Substitutions in a minibinder against an EF-hand domain-containing protein

The target is an EF-hand domain-containing protein from a Deltaproteobacteria bacterium.

Target sequence: MSIIDLTNMAMEDTFEATILPKGEEAKLRLINIVTGTDKNNEAYMMPFFESVDDPYCKEFGDYLPLPNSDMSPKKLNDSKNRINSFLAAFDIDGSKEIVIEEVRGNEGWAILGIGTDQSDQPVNKISRYSSGQ

Starting binder sequence: MLKEIAREVLEVAREFAEKRGYKDFRPVAVSGEDIIAESDRGGRVNAVILKDGESFRISLQVEGEEVFAFDSDEPVSEEDLEELIEEIKEAL

In silico complex, binder last:
């Protein structure tokens, strides 16, 4: 005979997700990287983050188009710079193949902004990654 | 509109993830109004919608494999949206 007892679990003591302040540096944990291609068959990656210090913070991600030979010189340079900043911030070695499972859980700092999700609710976004050092 | 398309697509992906026992399928907003993504926390089911002007791409990925992709160069009618949703359900 099995029993489920929730009477001492404060079941109505829940929380709503929080949004971290715009323009402030936050410590983040990398929880996953999703990869894919856009309609032009150009590769991207999307790292997803959670706050290290605020477990109630809504998770969010970033969109990083991967460098390719069809990019303009400026777009290519901007892509490389943002990716290098992401890798440096999260202590990821970009000189070799990146194994997503091995970098999951890495921590880093970033300056955050605030955007909206598909339901017009606020969600954090990456303004820029903080350099390591 | 892209948000309406995204809402419908993400609901189907969410239902699929729940049927497979993939918990915690949550929206993850990714940079601006041109990108809509949702993923379960483990990254096993991902729904990504990318906008570029009037065109868009829908990508559904299960355990690292793209199981459905759709590209359009123009807005989708309500009838076309219904057909698209049925195609997605069949692919999943």
């Amino acid at each position: 005979m099995s029993i489920i007892d929730l009477t001492n679990m404060a079941m109505e003591d829940t929380f709503e997700a929080t949004i971290l302040p715009k323009g402030e540096e936050a410590k983040l944990r990398l929880i996953n990287i999703v990869t894919g291609t856009d309609k032009n068959n150009e590769a991207y990656m999307m790292p997803f983050f959670e706050s290290v210090d605020d477990p109630y913070c809504k998770e969010f991600g970033d969109y990083l188009p991967l460098p390719n030979s069809d990019m303009s010189p400026k777009k290519l340079n901007d892509s490389k710079n943002r990716i290098n900043s992401f890798l440096a911030a999260f202590d990821i070695d970009g000189s070799k193949e990146i194994v997503i499972e091995e970098v999951r859980g890495n921590e880093g700092w970033a300056i955050l902004g605030i955007g909206t999700d598909q339901s017009d609710q606020p969600v954090n976004k990456i303004s820029r990654y903080s350099s390591g050092q | 509109m892209l948000k309406e398309i995204a809402r419908e697509v993400l609901e189907v992906a969410r239902e699929f993830a729940e049927k497979r026992g993939y918990k915690d399928f949550r929206p993850v907003a990714v940079s601006g109004e041109d990108i809509i993504a949702e993923s379960d926390r483990g990254g096993r089911v991902n729904a990504v919608i990318l906008k570029d002007g009037e065109s868009f791409r829908i990508s559904l990925q299960v355990e690292g494999e793209e199981v459905f992709a759709f590209d359009s160069d123009e807005p989708v009618s309500e009838e076309d949206l219904e057909e698209l949703i049925e195609e997605i359900k069949e692919a999943l």

All structures and effects described here come from a structural model, so they are plausible predictions that no experiment has checked.

The first step, S55V/D71N, is predicted to destabilize the complex. The binder's Ser55, on strand 4, rests against target Lys39, and its Asp71, on strand 5, grazes the same lysine. The variant cannot be placed reliably on the target. Losing a hydroxyl or a negative charge beside a lysine could each be costly, so the starting design remains the parent sequence.

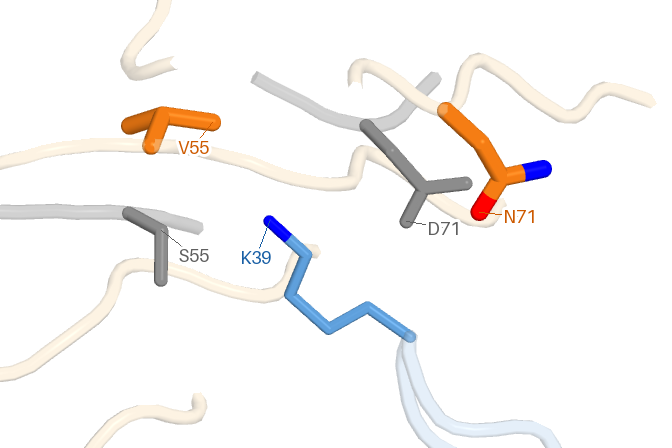
S55V/D71N overlaid on the earlier pose near target Lys39, with old side chains gray, new ones orange and target residues blue. Dashes in these pictures mark polar contacts in a single prediction; only those that persist from model to model count as bonds in the text.

S39H, on binder strand 2, is expected to make little difference. Serine touches target Phe48, and histidine keeps that contact while hydrogen bonding to target Asn32. The new bond may only repay the cost of taking these polar groups out of water. The serine stays.

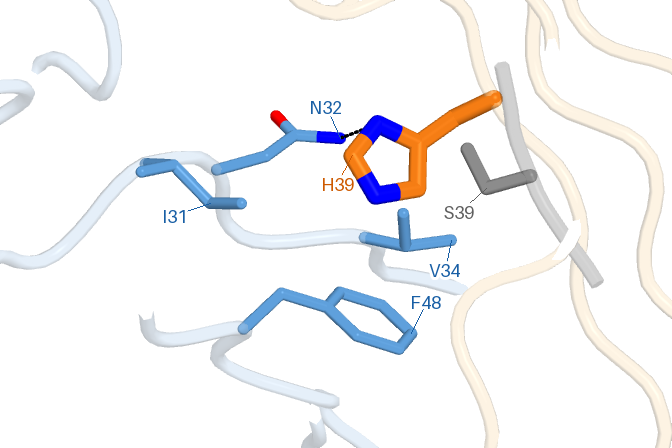
S39H with target Ile31, Asn32, Val34 and Phe48.

L50N/D71S is expected to hurt. Leu50, on binder strand 3, lies against target Asp38, Tyr44 and Tyr63, and the variant has no dependable docking position. Asparagine is probably a poor replacement for leucine against aromatic rings, but the binder also loses Asp71 near target Lys39, so the cause is unresolved. Both substitutions are dropped.

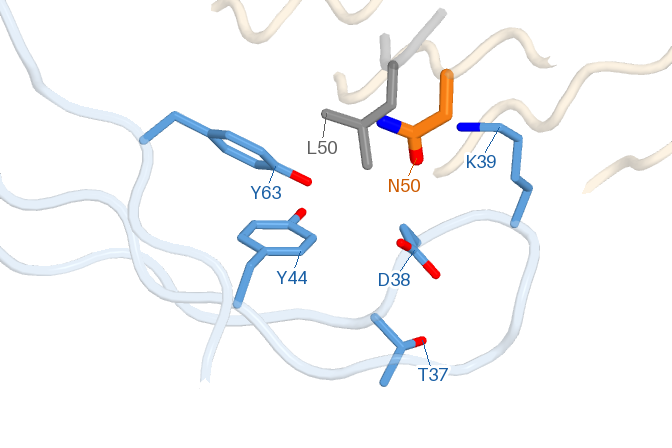
L50N with target Asp38, Tyr44 and Tyr63.

With Q61E, the complex is predicted to be less stable. The binder's Gln61, on strand 4, hydrogen bonds to the backbone of target Thr35, whereas the glutamate variant finds no convincing placement. Glutamate has nearly the same shape but is charged and cannot donate a hydrogen bond, which suggests that the neutral amide matters. Gln61 is retained.

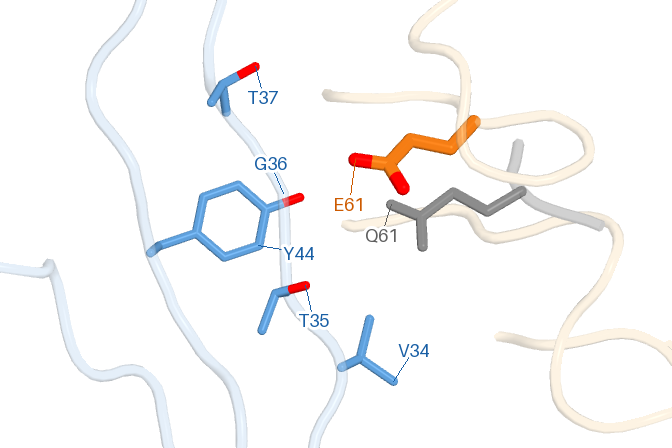
Q61E with target Val34, Thr35, Gly36 and Thr37.

V48Y is predicted to destabilize the complex. Val48, on binder strand 3, makes a nonpolar contact with target Met46. With tyrosine there, the binder's position becomes uncertain, perhaps because the ring needs more room than this site offers. The parent sequence keeps valine.

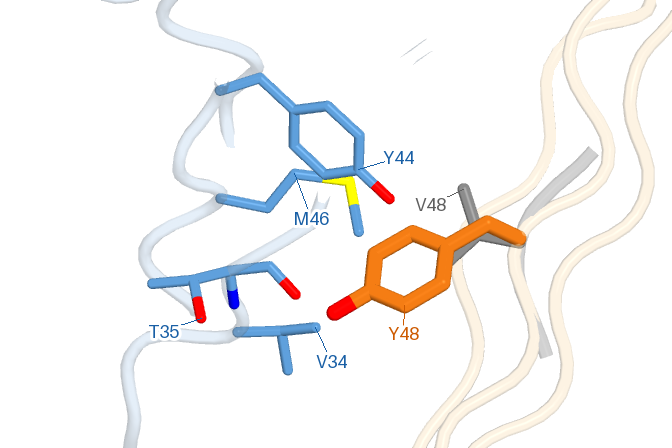
V48Y overlaid on the earlier pose, with target Val34, Tyr44 and Met46.

On its own, S55I is expected to hurt. The binder's serine contacts target Lys39, while the isoleucine variant has no trustworthy arrangement on the target. Together with the earlier valine variant, this suggests that a branched, nonpolar side chain is unwelcome beside the lysine. Ser55 stays.

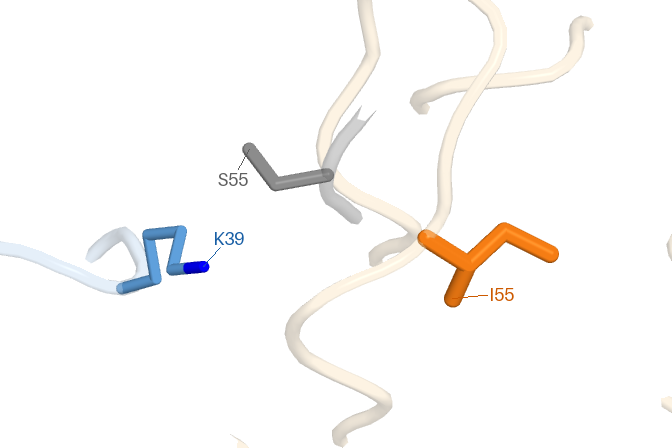
S55I overlaid on the earlier pose, beside target Lys39.

V28I/D73Q is predicted to stabilize the complex and becomes the parent sequence. On binder strand 1, Ile28 keeps valine's contacts with target Phe48 and Phe60 and also reaches Glu59. On strand 5, Gln73 gives up the aspartate's salt bridge to target Lys39. Nearby contacts shift too: binder Gly32 forms a backbone hydrogen bond with target Thr116, while binder Val30 loses touch with target Asp62 and Tyr63. Fuller packing against the phenylalanines is a plausible reason for the gain, but neither substitution can be credited alone.

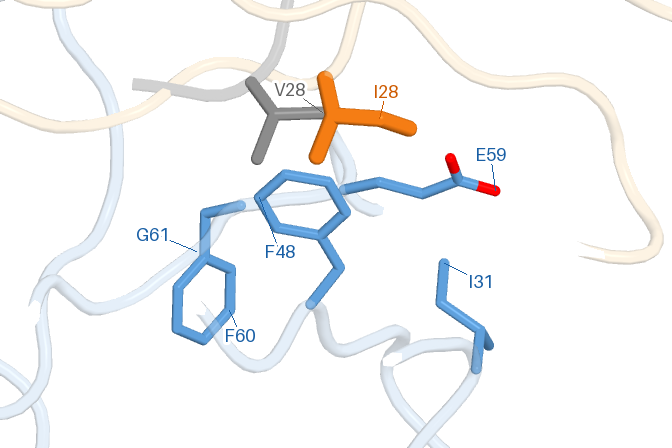
V28I with target Phe48, Glu59 and Phe60.

I36Y is expected to help greatly and is carried forward. Both isoleucine and tyrosine at this position on binder strand 2 lie against target Gln118, so the list of partners does not explain the size of the gain. A flat ring may offer a broader surface for the glutamine to rest on.

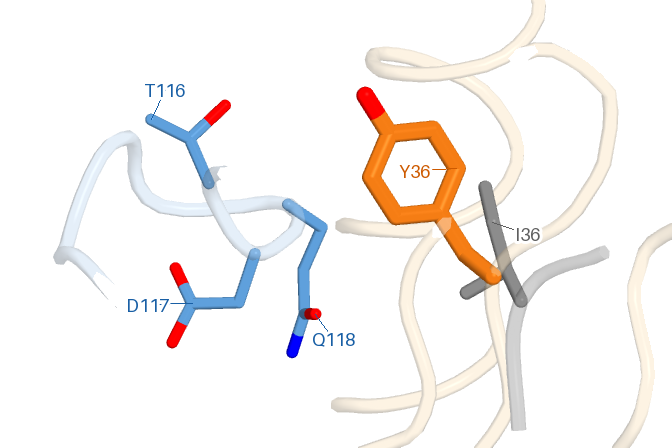
I36Y with target Thr116, Asp117 and Gln118, the old binder overlaid on the new pose.

The next step, S31D, is predicted to destabilize the complex. In the parent sequence, Ser31 on binder strand 1 hydrogen bonds to the backbone of target Thr116. Aspartate loses that bond and only brushes target Lys125. The hydroxyl, which can donate a hydrogen bond, seems more useful than a negative charge near the lysine, and it is kept.

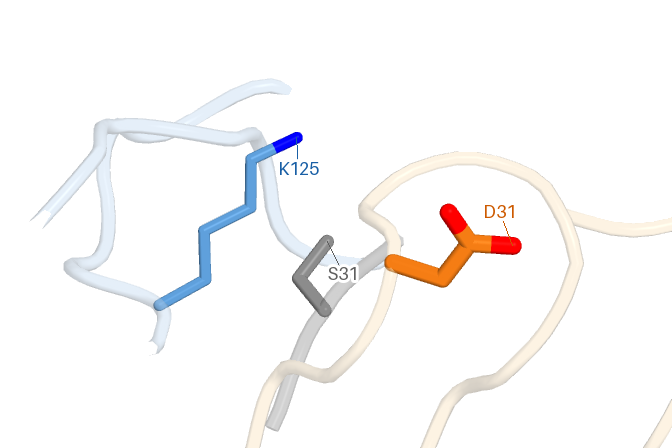
S31D beside target Lys125, the old binder overlaid on the new pose.

S39I is expected to hurt and is set aside. Isoleucine preserves the binder serine's contact with target Phe48 and adds Met46, but the salt bridge from binder Arg26 to target Glu59 disappears. Since histidine was tolerated earlier, size alone is an unlikely cause. Branching close to the backbone may nudge the binder out of position.

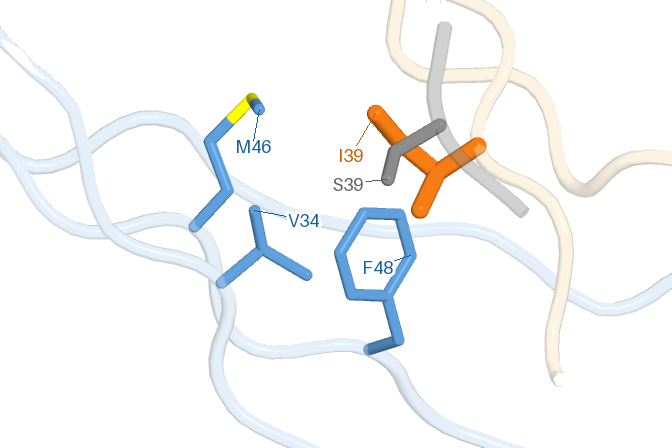
S39I with target Val34, Met46 and Phe48.

E38I leaves the predicted stability essentially unchanged. Glu38, on binder strand 2, hydrogen bonds to target Gln118, while isoleucine makes no lasting contact with the target. That bond therefore appears dispensable, perhaps because water can satisfy the same groups. With nothing gained, glutamate stays.

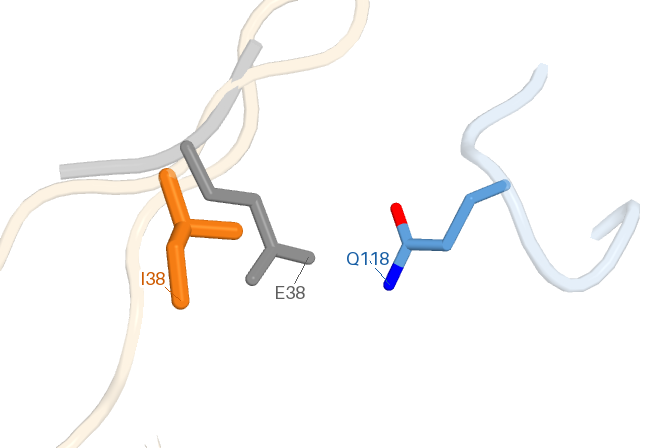
E38I beside target Gln118.

A6V is predicted to destabilize the complex severely. Ala6, on binder helix 1, only skims target Gln118. Valine makes fuller contact, but binder Lys3 loses its own contact with that glutamine. The added bulk may disturb how the helix sits against the target loop, so the parent sequence keeps alanine.

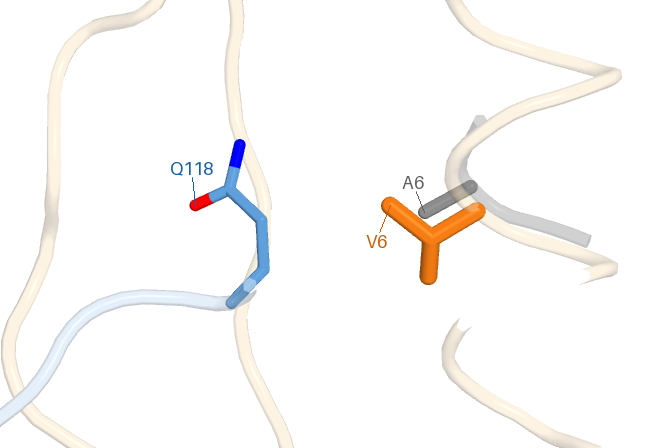
A6V beside target Gln118, the old binder overlaid on the new pose.

A large loss of stability is predicted for R57N, which is discarded. Arginine and asparagine both touch target Asp38 from binder strand 4, and elsewhere binder Val30 loses target Phe48. These contacts explain little, although removing a long, positive side chain beside an aspartate could weaken electrostatic attraction.

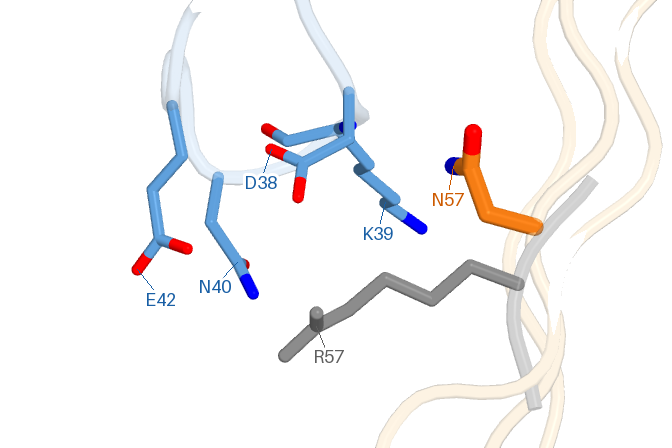
R57N with target Asp38, Lys39, Asn40 and Glu42.

E38L/V48F is expected to hurt badly and is not kept. Binder Leu38 only grazes target Gln118, losing the glutamate's hydrogen bond, though binder Lys3 gains one to target Thr116. Where binder Val48 meets target Tyr44 and Met46, phenylalanine meets only Tyr44. Because E38I was neutral and V48Y unfavorable, the ring is the likelier cause, but this pair does not isolate it.

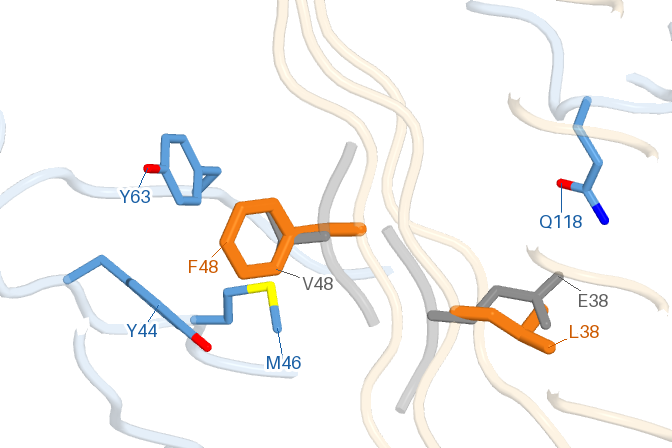
E38L/V48F with target Tyr44, Met46, Tyr63 and Gln118.

The complex is predicted to be destabilized by A29R/S39I. On binder strand 1, Arg29 retains alanine's backbone hydrogen bond to target Gly61 and reaches target Asp117. Binder Ile39 touches target Val34 as well as Phe48. S39I was already unfavorable alone, so the arginine's own effect is unclear. Neither is adopted.

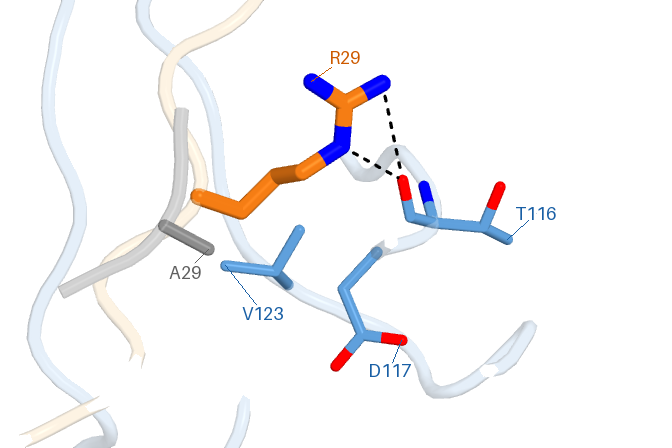
A29R with target Thr116, Asp117 and Val123.

L10E/G43T is expected to hurt substantially. Leu10, on binder helix 1, lies against target Gln118, and Gly43, in a binder loop, has a glancing contact with target Asn32. The variant cannot be positioned with any certainty. A charge replacing leucine could spoil packing, and threonine could strain a loop that needs glycine's flexibility. The parent sequence is unchanged.

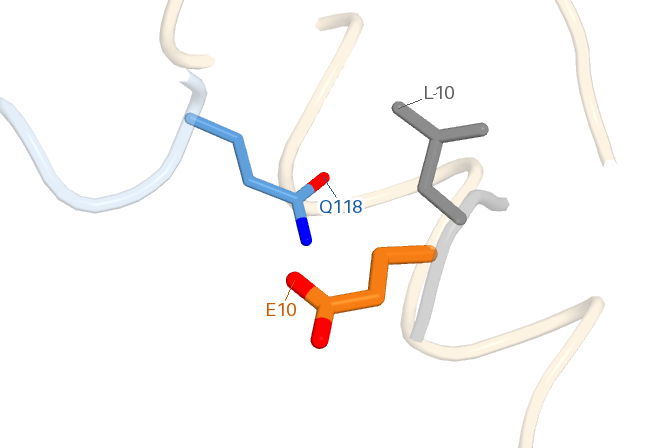
L10E beside target Gln118.

V30R is predicted to destabilize the complex. Val30, on binder strand 1, contacts target Met46, Phe48, Gly61 and Asp62. Arginine forms a salt bridge with Asp62 and touches Tyr63, but leaves the methionine and phenylalanine and approaches the positive target Arg82. The backbone hydrogen bond between binder Ala29 and target Gly61 also breaks. The salt bridge apparently cannot repay these costs, and valine stays.

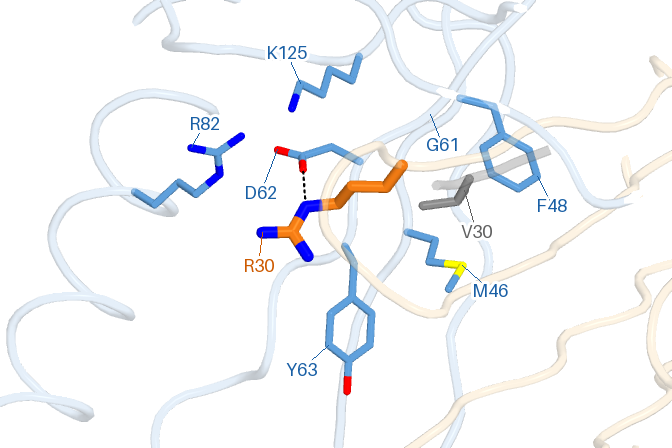
V30R with target Met46, Phe48, Gly61, Asp62, Tyr63 and Arg82.

R26K is expected to help and enters the parent sequence. From a binder loop, lysine forms the same salt bridge to target Glu59 as arginine, while elsewhere binder Asp52 gains contact with target Lys39. The local contacts give no clear reason for preferring lysine.

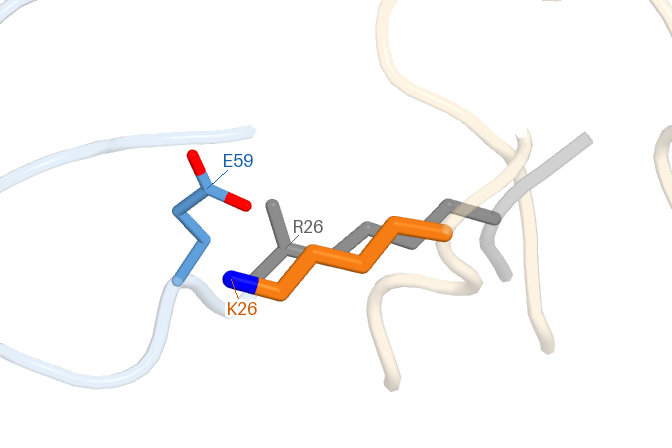
R26K beside target Glu59.

K26I/L50D is predicted to destabilize the complex strongly and is dropped. It removes the binder charge that pairs with target Glu59 and puts a carboxylate where binder Leu50 meets target Asp38, Tyr44 and Tyr63. No reliable complex emerges. A lost salt bridge and repulsion from Asp38 are both plausible causes.

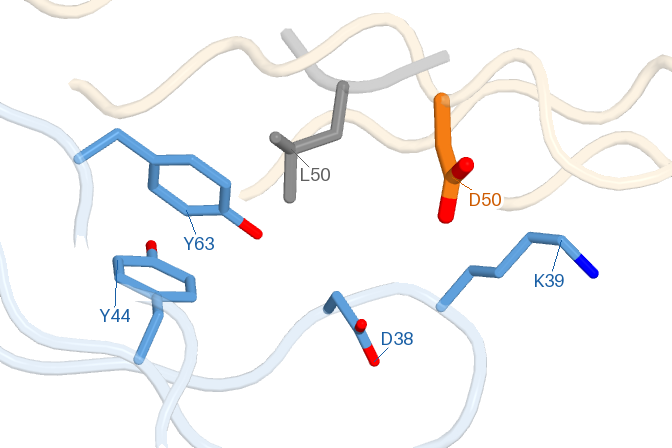
L50D overlaid on the earlier pose, with target Asp38, Lys39, Tyr44 and Tyr63.

The best design carries R26K/V28I/I36Y/D73Q. It is predicted to form a far more stable complex than the starting binder, with a confidently modelled interface.

Final binder sequence: MLKEIAREVLEVAREFAEKRGYKDFKPIAVSGEDIYAESDRGGRVNAVILKDGESFRISLQVEGEEVFAFDSQEPVSEEDLEELIEEIKEAL

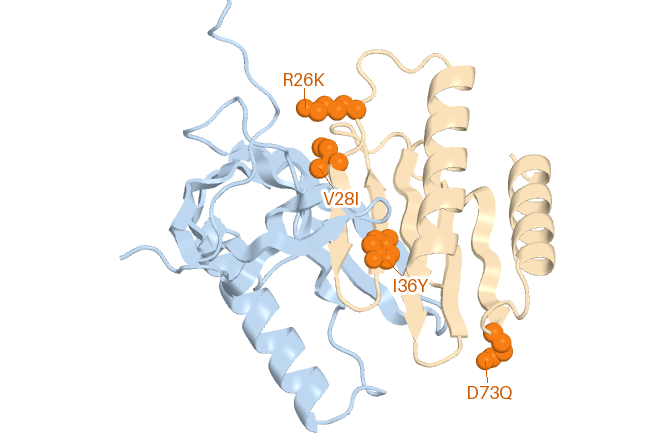
The final complex, with the target pale blue, the binder pale orange and side chains that differ from the start as orange spheres.

The predictions favor a binder that covers the target's Tyr44, Met46, Phe48, Phe60 and Tyr63 with modest aliphatic side chains, here Ile28, Val30, Val48 and Leu50, and preserves the backbone hydrogen bond from binder position 29 to target Gly61. Against target Gln118, they favor tyrosine at binder position 36, the largest single gain, and a small alanine at position 6. Binder position 38 appears more forgiving.

Around this patch, the favored binder residues are polar: Ser31 and Gln61 for hydrogen bonds to the target backbone, Lys26 facing target Glu59, Arg57 beside target Asp38, and Ser55 beside target Lys39. The predictions argue against aromatic rings at binder position 48, isoleucine at 39 or 55, arginine at 30 and acidic residues at 31 or 61. Polar replacements for Leu50 also look unfavorable, though they appear only alongside other substitutions.